Student: How can an antibody grip a mostly helical surface where charges and amides, which are comfortable in water, sit among greasy side chains? My target is the bacterial competence protein ComFB: MSELQSVHNYYERPVFNHIQENYLNVGLTENQLADMACIALNRIAPRYIRHDIDMSFYMSSEEYQEIQTRVEKAVKKAFKKVKKLDGLERT

The starting antibody Fv is: VH: QVQLQQSGTELMRPGASVKISCKAFGYTNTYFFFNWMKQRPGQGLDWIGYIDFEYGYTTNNRKFKGKATLTVDRSSSTAYMELSSLTSEDSAVYYCARSGFLDQYFRYWGQGTLVTVSA VL: DIVLTQSPTYLAVSLGQRATISCRASESLSELSADNIHWYQQKPGQPPKLLIYRLSNLQSGIPARFSGSGSRTDFTLTINPVETDDVATYYCQQSDIHSSTFGSGTKLEIK

Folding the sequences together gives this model.
């Protein structure tokens, strides 16, 4: 049963890192940043793995760059959605 | 804020090994790589490699295979680099830096560790 | 591995003028690979400081007089206007999933 705990979506760590590096100073609460992460991850087809090295080892430079773009776009769209909902709640 | 604190100056003799450290403070999650760079006096930067803070796997520059060994201790948020079989060519300042997984550029650097190898 | 060659090695520029620092890759970078070019400033006794990331994005806290551009084999850091605080060595970097390479460096001085 502990081996099932190792199963995870590859994109979680890249999405979390991207938000932490680029979106901490944009006027959102921690709860809103967590909502943003959920929205971003739901916009990306999940890739379930046990060991991140298995993906990194086989990843080509082109795949790496496609994944960079995919994460960036998904997080940006999630940010816009969270900002829109924040504006509606204030009205 | 994120801070990286490196261990102090090392004065070494040829043939010895040295282990230097880089401790992360501030944003303490595991969502990053520790990277290491070498800079000889008055010269440019050589990337040595990185280590995944959470899982401990490494990617090393071919130039440093057999020279540099990277490890991490998650409980102390500390990365280590061991340099083996030291020669005068290993005399340099060594920097650690954090990067993301997909954005491998360096916003946060340690202060550097001077390693001097002399007979 | 990609080799990054910077030119000039030494650059002397008058205050208020434009400085242009070149970084040339040993092989042509695809459009997406070119986005993984970054620039650093380093002053004596200090670690490098990130100026520009992913070709042209200005790092937070860096003055707008710094800019980056380029494609394929030829990349440029521009400082306009040059100020006394800009006396430093500048490095380009190319990053990929399995490697990272720094340029040879350019030392900027004030005439």
């Amino acid at each position: 049963m502990s081996e099932l705990q190792s199963v995870h979506n590859y994109y979680e760590r890249p999405v979390f890192n991207h938000i932490q590096e680029n979106y901490l100073n944009v006027g959102l609460t921690e709860n809103q940043l967590a909502d943003m992460a959920c929205i971003a991850l739901n916009r990306i087809a999940p890739r379930y793995i046990r060991h991140d090295i298995d993906m990194s080892f086989y990843m080509s430079s082109e795949e790496y760059q496609e994944i960079q773009t995919r994460v960036e776009k998904a997080v940006k769209k999630a940010f816009k959605k969270v900002k829109k909902l924040d504006g509606l709640e204030r009205t | 804020q994120v801070q990286l604190q490196q261990s102090g100056t090392e004065l070494m003799r040829p043939g010895a090994s040295v282990k230097i450290s880089c401790k992360a403070f501030g944003y303490t999650n595991t969502y990053f790589f520790f990277n290491w760079m070498k800079q000889r006096p008055g010269q440019g930067l050589d990337w040595i490699g990185y280590i995944d803070f959470e899982y401990g796997y490494t990617t090393n520059n071919r130039k440093f295979k057999g020279k540099a060994t990277l490890t991490v201790d998650r409980s102390s948020s500390t990365a280590y680099m061991e340099l083996s079989s030291l020669t005068s060519e290993d005399s340099a300042v060594y920097y650690c830096a954090r990067s993301g997984f997909l954005d491998q550029y360096f916003r946060y650097w340690g202060q550097g560790t001077l390693v001097t190898v002399s007979a | 591995d990609i080799v990054l060659t910077q030119s000039p090695t030494y650059l002397a520029v008058s205050l208020g003028q434009r400085a242009t620092i070149s970084c040339r890759a040993s092989e042509s970078l695809s459009e997406l690979s070119a986005d993984n070019i970054h620039w650093y400033q380093q002053k004596p006794g200090q670690p490098p400081k990130l100026l520009i990331y992913r070709l042209s994005n200005l790092q937070s806290g860096i003055p707008a007089r710094f800019s980056g551009s380029g494609s394929r084999t030829d990349f440029t850091l521009t400082i306009n206007p040059v100020e006394t605080d800009d006396v430093a060595t500048y490095y380009c970097q190319q990053s990929d999933i399995h490697s990272s390479t720094f340029g040879s460096g350019t030392k900027l001085e004030i005439k």

Tutor: It has to cover the greasy parts while giving partners to the polar groups it buries. All structures and binding outcomes here are computed predictions, not measurements. Numbering runs sequentially along each chain. Binder residues carry VH or VL; unlabelled residues belong to the target.

Student: True or false: VH Y108M + VL I97F + VL H98S would boost predicted affinity.

Tutor: False; it falls sharply. Originally, VH Tyr108 grazes Glu21, VL Ile97 rests against Met59 and Tyr64, and VL His98 hydrogen-bonds to the backbone of Ser56 and Met59. The edited binder has no reliable modelled placement, so its contacts are unknown and no single edit can be blamed.

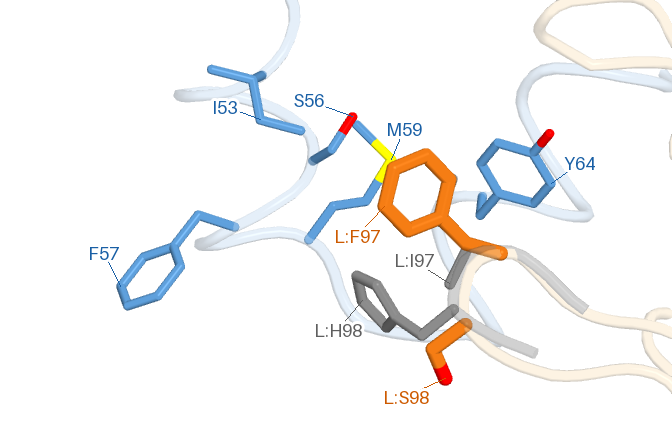
VL I97F + VL H98S near Ser56, Met59 and Tyr64, with old side chains gray, new ones orange and target residues blue. Only one of the repeated predictions is pictured each time, with dashes for its possible hydrogen bonds; a bond that most other predictions lack is treated as absent in the text.

Student: So if I introduce VL D35Q, does predicted binding go down?

Tutor: No, it goes up, and this becomes the best design so far. The edit removes a negative charge from CDR-L1, but neither side chain touches the target consistently, so the contacts don't explain the gain.

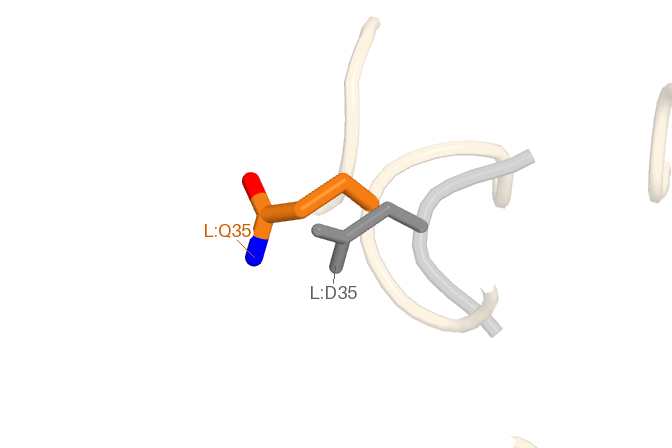
VL D35Q, with no target residue close enough to draw.

Student: Pick the word for predicted binding with VH D103F: stronger or weaker?

Tutor: Stronger, so the edit is kept. In CDR-H3, the aspartate hydrogen-bonds to His18; the phenylalanine instead lies against His18, Gln68 and Glu72. It probably helps to cover more surface and remove an acid near Glu72, even though VH Leu102 loses its packing against Gln68.

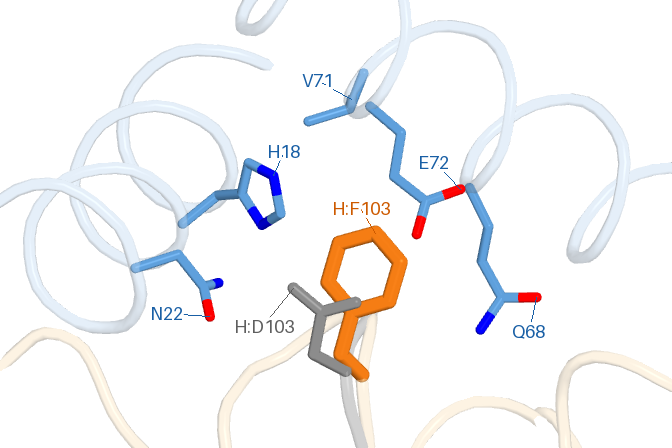
VH D103F among His18, Gln68 and Glu72.

Student: Which direction does predicted affinity move with VH F103Y?

Tutor: Downward, so phenylalanine stays. Tyrosine keeps Gln68 and hydrogen-bonds to Glu72, but stops packing against His18 and Glu72. The loop's other contacts shift too: VH Leu102 trades packing on Tyr64 for His18 and Gln68, and VH Phe101 leaves Pro14. The new bond apparently cannot repay that disturbance.

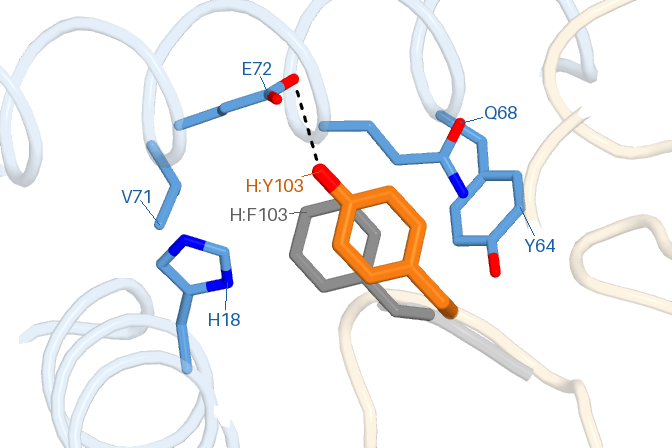
VH F103Y beside His18, Gln68 and Glu72.

Student: My colleague expects VH F53L + VH Q104F + VL N57R to bind more poorly than the best design so far. Is that true?

Tutor: No, it is predicted to bind more strongly, and all three edits carry forward. VH Phe104 settles against Tyr64, which the glutamine only brushed. VL Arg57, in CDR-L2, forms a salt bridge with Glu72, where the asparagine had no lasting contact. VH position 53 has none before or after. Ring stacking and charge pairing are both plausible contributors, though their shares can't be separated. Meanwhile, VH Glu54 loses its salt bridge to Arg13.

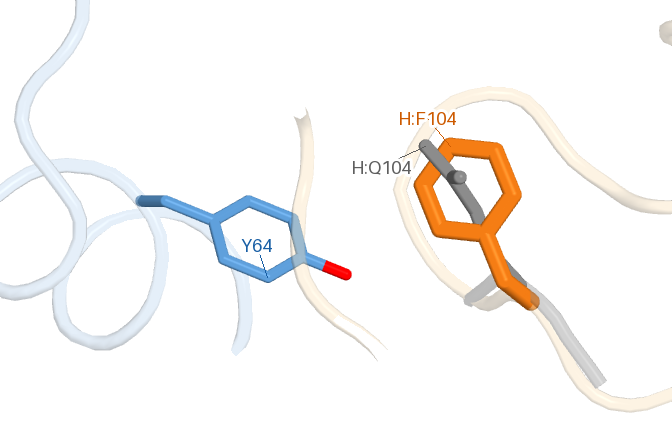
VH Q104F next to Tyr64.

Student: True or false: VH Y55V + VH Y57H + VL R57F would raise predicted affinity.

Tutor: False; it goes down. In CDR-H2, VH Val55 loses the tyrosine's contact with Arg13, while VH His57 keeps Ile53 but gives up packing and a hydrogen bond with His51. VL Phe57 cannot form the salt bridge to Glu72. Any of these losses could matter.

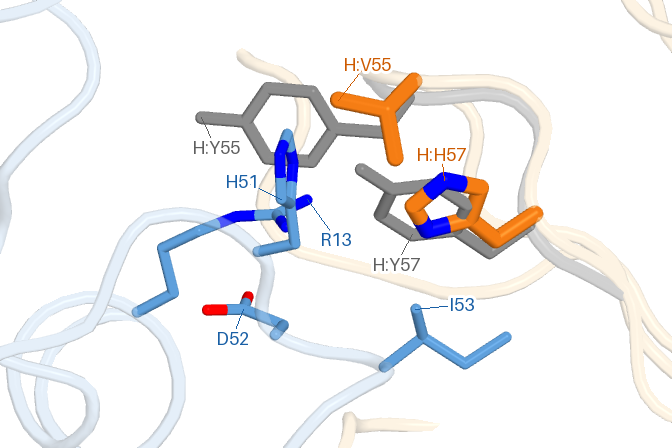
VH Y55V + VH Y57H near Arg13, His51 and Ile53.

Student: If I introduce VH Y27H + VL L32P + VL S33A, does modelled binding drop?

Tutor: No, it holds steady, and the edits are not kept. VH position 27, in CDR-H1, has no stable contact either way. In CDR-L1, proline leans on Gln65 as leucine does, and alanine skims it like serine. This edge seems tolerant.

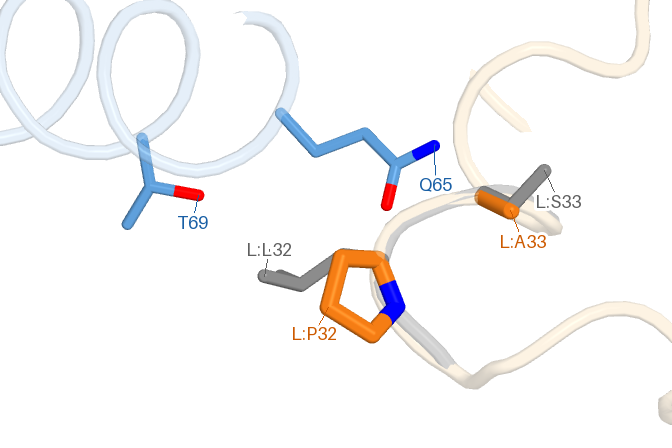
VL L32P + VL S33A near Gln65 and Thr69.

Student: And VH Y27H alone: stronger or weaker in the prediction?

Tutor: Neither; about equal. Neither ring engages the target consistently, so there seems to be little to gain or lose.

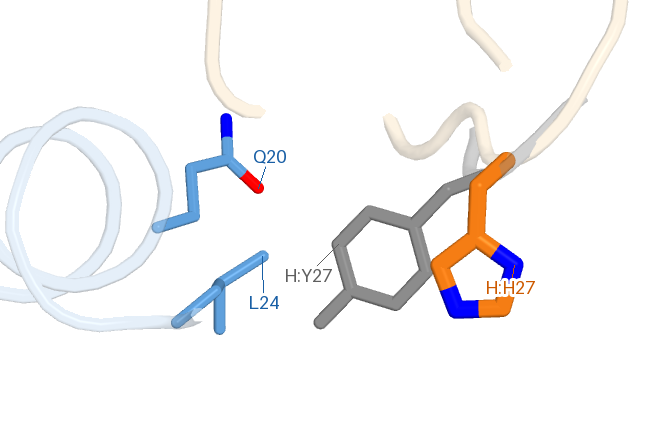
VH Y27H near Gln20 and Leu24.

Student: Which way does computed affinity move with VH Y27H + VL S33A + VL S95G?

Tutor: Nowhere; it stays put. The first two edits behave as before. In CDR-L3, VL Gly95 just reaches Tyr64, where the serine has no steady contact, and VL Asp96 now rests against that ring. Neither brings an evident benefit.

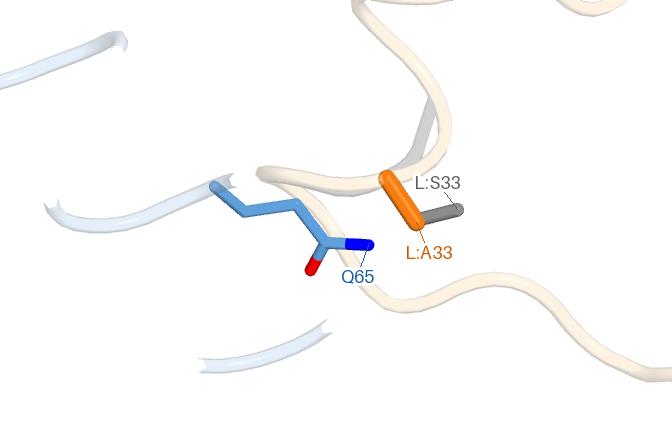
VL S33A beside Gln65.

Student: My colleague thinks VH F104Y binds more poorly than the best design so far. Your opinion?

Tutor: The prediction agrees with your colleague. Both rings meet Tyr64, but with tyrosine, VH Leu102 loses Val71 and VH Phe103 loses His18. Although VH Phe101 gains contacts, the added hydroxyl seems to unsettle the loop's fit, much as it does at VH position 103.

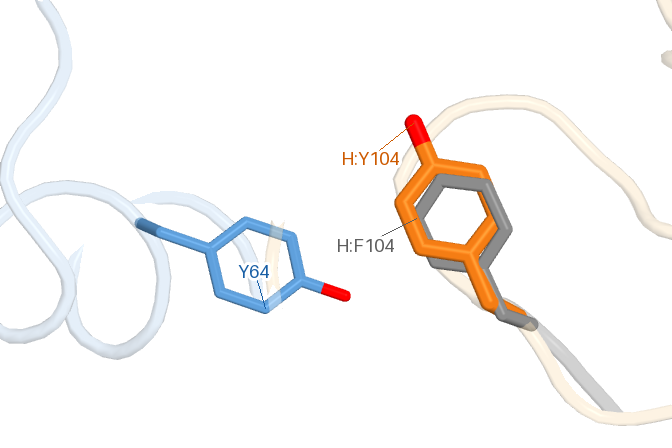
VH F104Y against Tyr64.

Student: True or false: VL S33A by itself would boost predicted affinity.

Tutor: False; it stays level. The serine hydrogen-bonds to Gln65 in the starting design, but in the best design so far it only grazes that residue, as alanine does. Its hydroxyl appears dispensable.

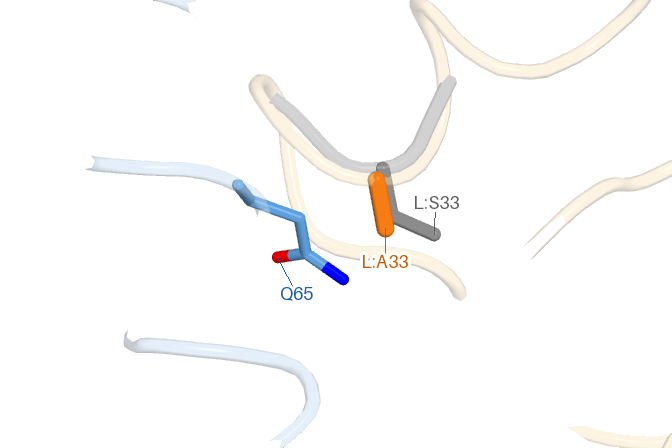
VL S33A next to Gln65.

Student: So if I introduce only VL S95G, does predicted binding go down?

Tutor: No, it holds steady. Glycine again brushes Tyr64. VL Asp96 swaps its hydrogen bond with Ser61 for contact with Tyr64, and VL Ile97 gains Met59, while VH Phe104 loses Tyr64 and VH Arg107 loses Asn22. The gains and losses may simply cancel.

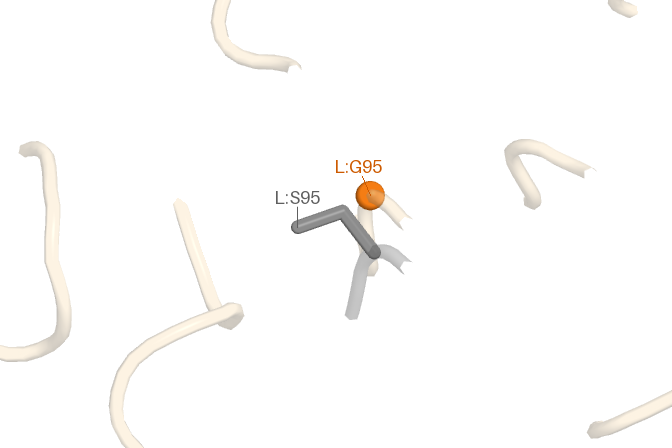
VL S95G, with no target residue near enough to show.

Student: Stronger or weaker, as modelled, with VH Y31F + VH R98A + VH F103I?

Tutor: Much weaker. In CDR-H1, VH Tyr31 lies against Phe16 and Asn17, with backbone hydrogen bonds to Asn17 and Gln20; phenylalanine there contacts Arg13 instead. VH Ala98 forfeits the arginine's salt bridge to Glu21. VH Ile103 only skims Asn17 and Glu21, abandoning His18, Gln68 and Glu72. Three anchors go together, so their separate costs are unknown.

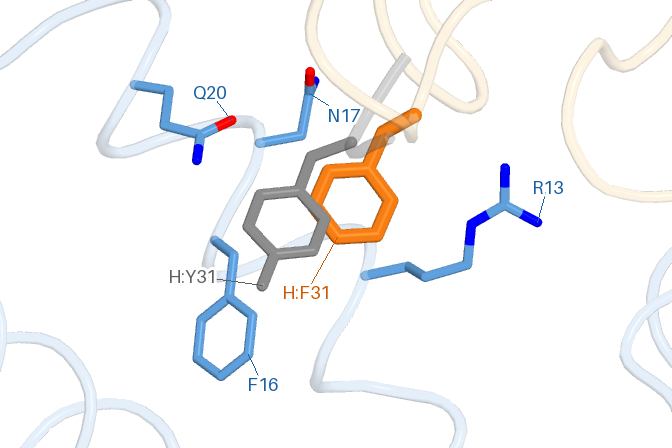
VH Y31F near Arg13, Phe16, Asn17 and Gln20.

Student: Which direction does predicted affinity take with VH Y31Q + VL L32H + VL I97Y?

Tutor: Downward. VH Gln31 keeps Asn17 and hydrogen-bonds to Arg13, but loses Phe16 and Gln20. VL His32 retains Gln65 and adds a hydrogen bond to Thr69; VL Tyr97 retains Ser56 and Tyr64 and adds one to Ser56. Such bonds compete with water and may earn little. Losing the ring against Phe16 could be the cost, but that edit isn't isolated.

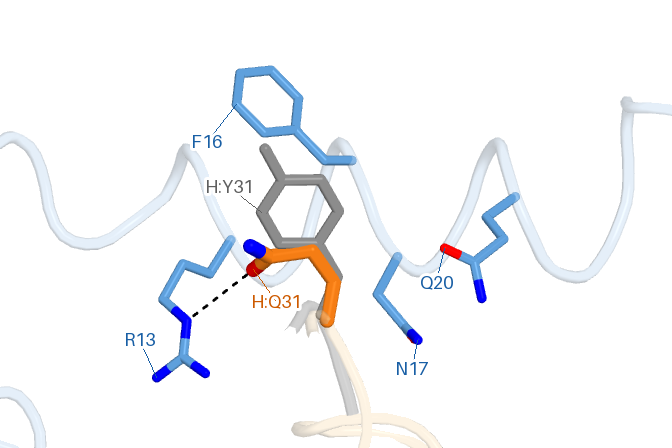
VH Y31Q among Arg13, Phe16, Asn17 and Gln20.

Student: Is my colleague right that VH L102F binds more poorly than the best design so far?

Tutor: Yes, it is predicted to be far weaker. The leucine nestles among Pro14, Tyr64, Ile67 and Val71, with backbone hydrogen bonds to Tyr64 and Gln68. Phenylalanine keeps those bonds and reaches Tyr10 and Met59, but loses Val71. It touches more residues, yet a broad, flat ring probably fits this hollow less well than a branched side chain.

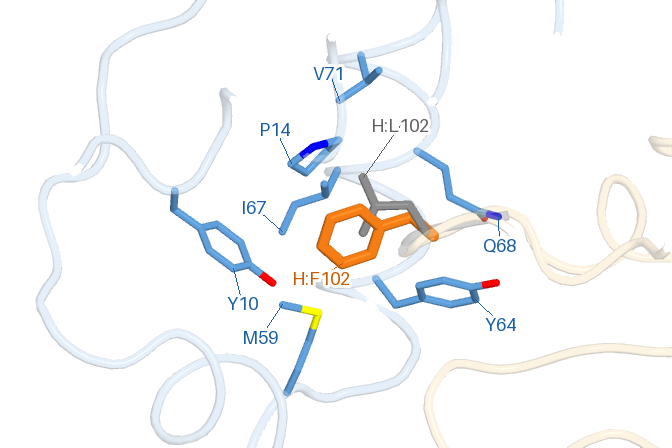
VH L102F surrounded by Tyr10, Pro14, Met59, Tyr64, Ile67 and Val71.

Student: True or false: VH Y27F would improve predicted affinity.

Tutor: False; it stays level. Like tyrosine and histidine here, phenylalanine makes no lasting contact with the target.

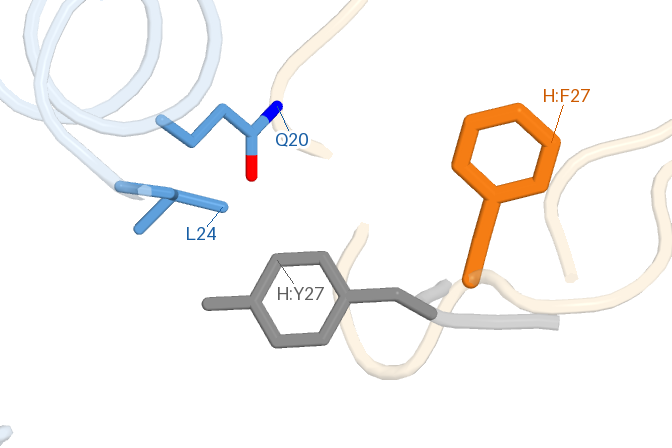
VH Y27F near Gln20 and Leu24.

Student: Which design is best overall?

Tutor: The one carrying VH F53L + VH D103F + VH Q104F + VL D35Q + VL N57R. It is predicted to bind far better than the start, with a confidently modelled interface. Its sequence is: VH: QVQLQQSGTELMRPGASVKISCKAFGYTNTYFFFNWMKQRPGQGLDWIGYIDLEYGYTTNNRKFKGKATLTVDRSSSTAYMELSSLTSEDSAVYYCARSGFLFFYFRYWGQGTLVTVSA VL: DIVLTQSPTYLAVSLGQRATISCRASESLSELSAQNIHWYQQKPGQPPKLLIYRLSRLQSGIPARFSGSGSRTDFTLTINPVETDDVATYYCQQSDIHSSTFGSGTKLEIK

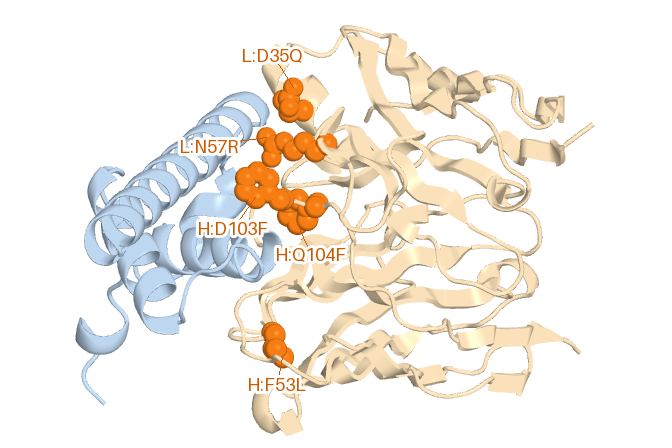
The final complex, with the target pale blue, the binder pale orange and side chains that differ from the start as orange spheres.

Student: So what does this target want from a binder?

Tutor: The predictions favor a nonpolar CDR-H3 core: leucine at VH 102 among Pro14, Tyr64, Ile67 and Val71, phenylalanine at VH 103 across His18, Gln68 and Glu72, and phenylalanine at VH 104 against Tyr64. VH Phe101 adjoins them, covering Arg13, Pro14 and Asn17.

Around that core, the favored design pairs charges: VH Arg98 and VH Arg107 with Glu21, VL Arg54 and VL Arg57 with Glu72, and VH Asp52 with Arg13. It also keeps tyrosines at VH 31, 55 and 57, plus VL Ile97 and VL His98. Support for these is less direct, coming from contacts or combined edits. Glutamine is preferred to aspartate at VL 35 for reasons unknown, while VH 27 and VL 32, 33 and 95 tolerate some substitution.

The predictions argue against phenylalanine at VH 102, tyrosine at VH 103 or 104, aspartate at VH 103, and giving up close packing for extra hydrogen bonds.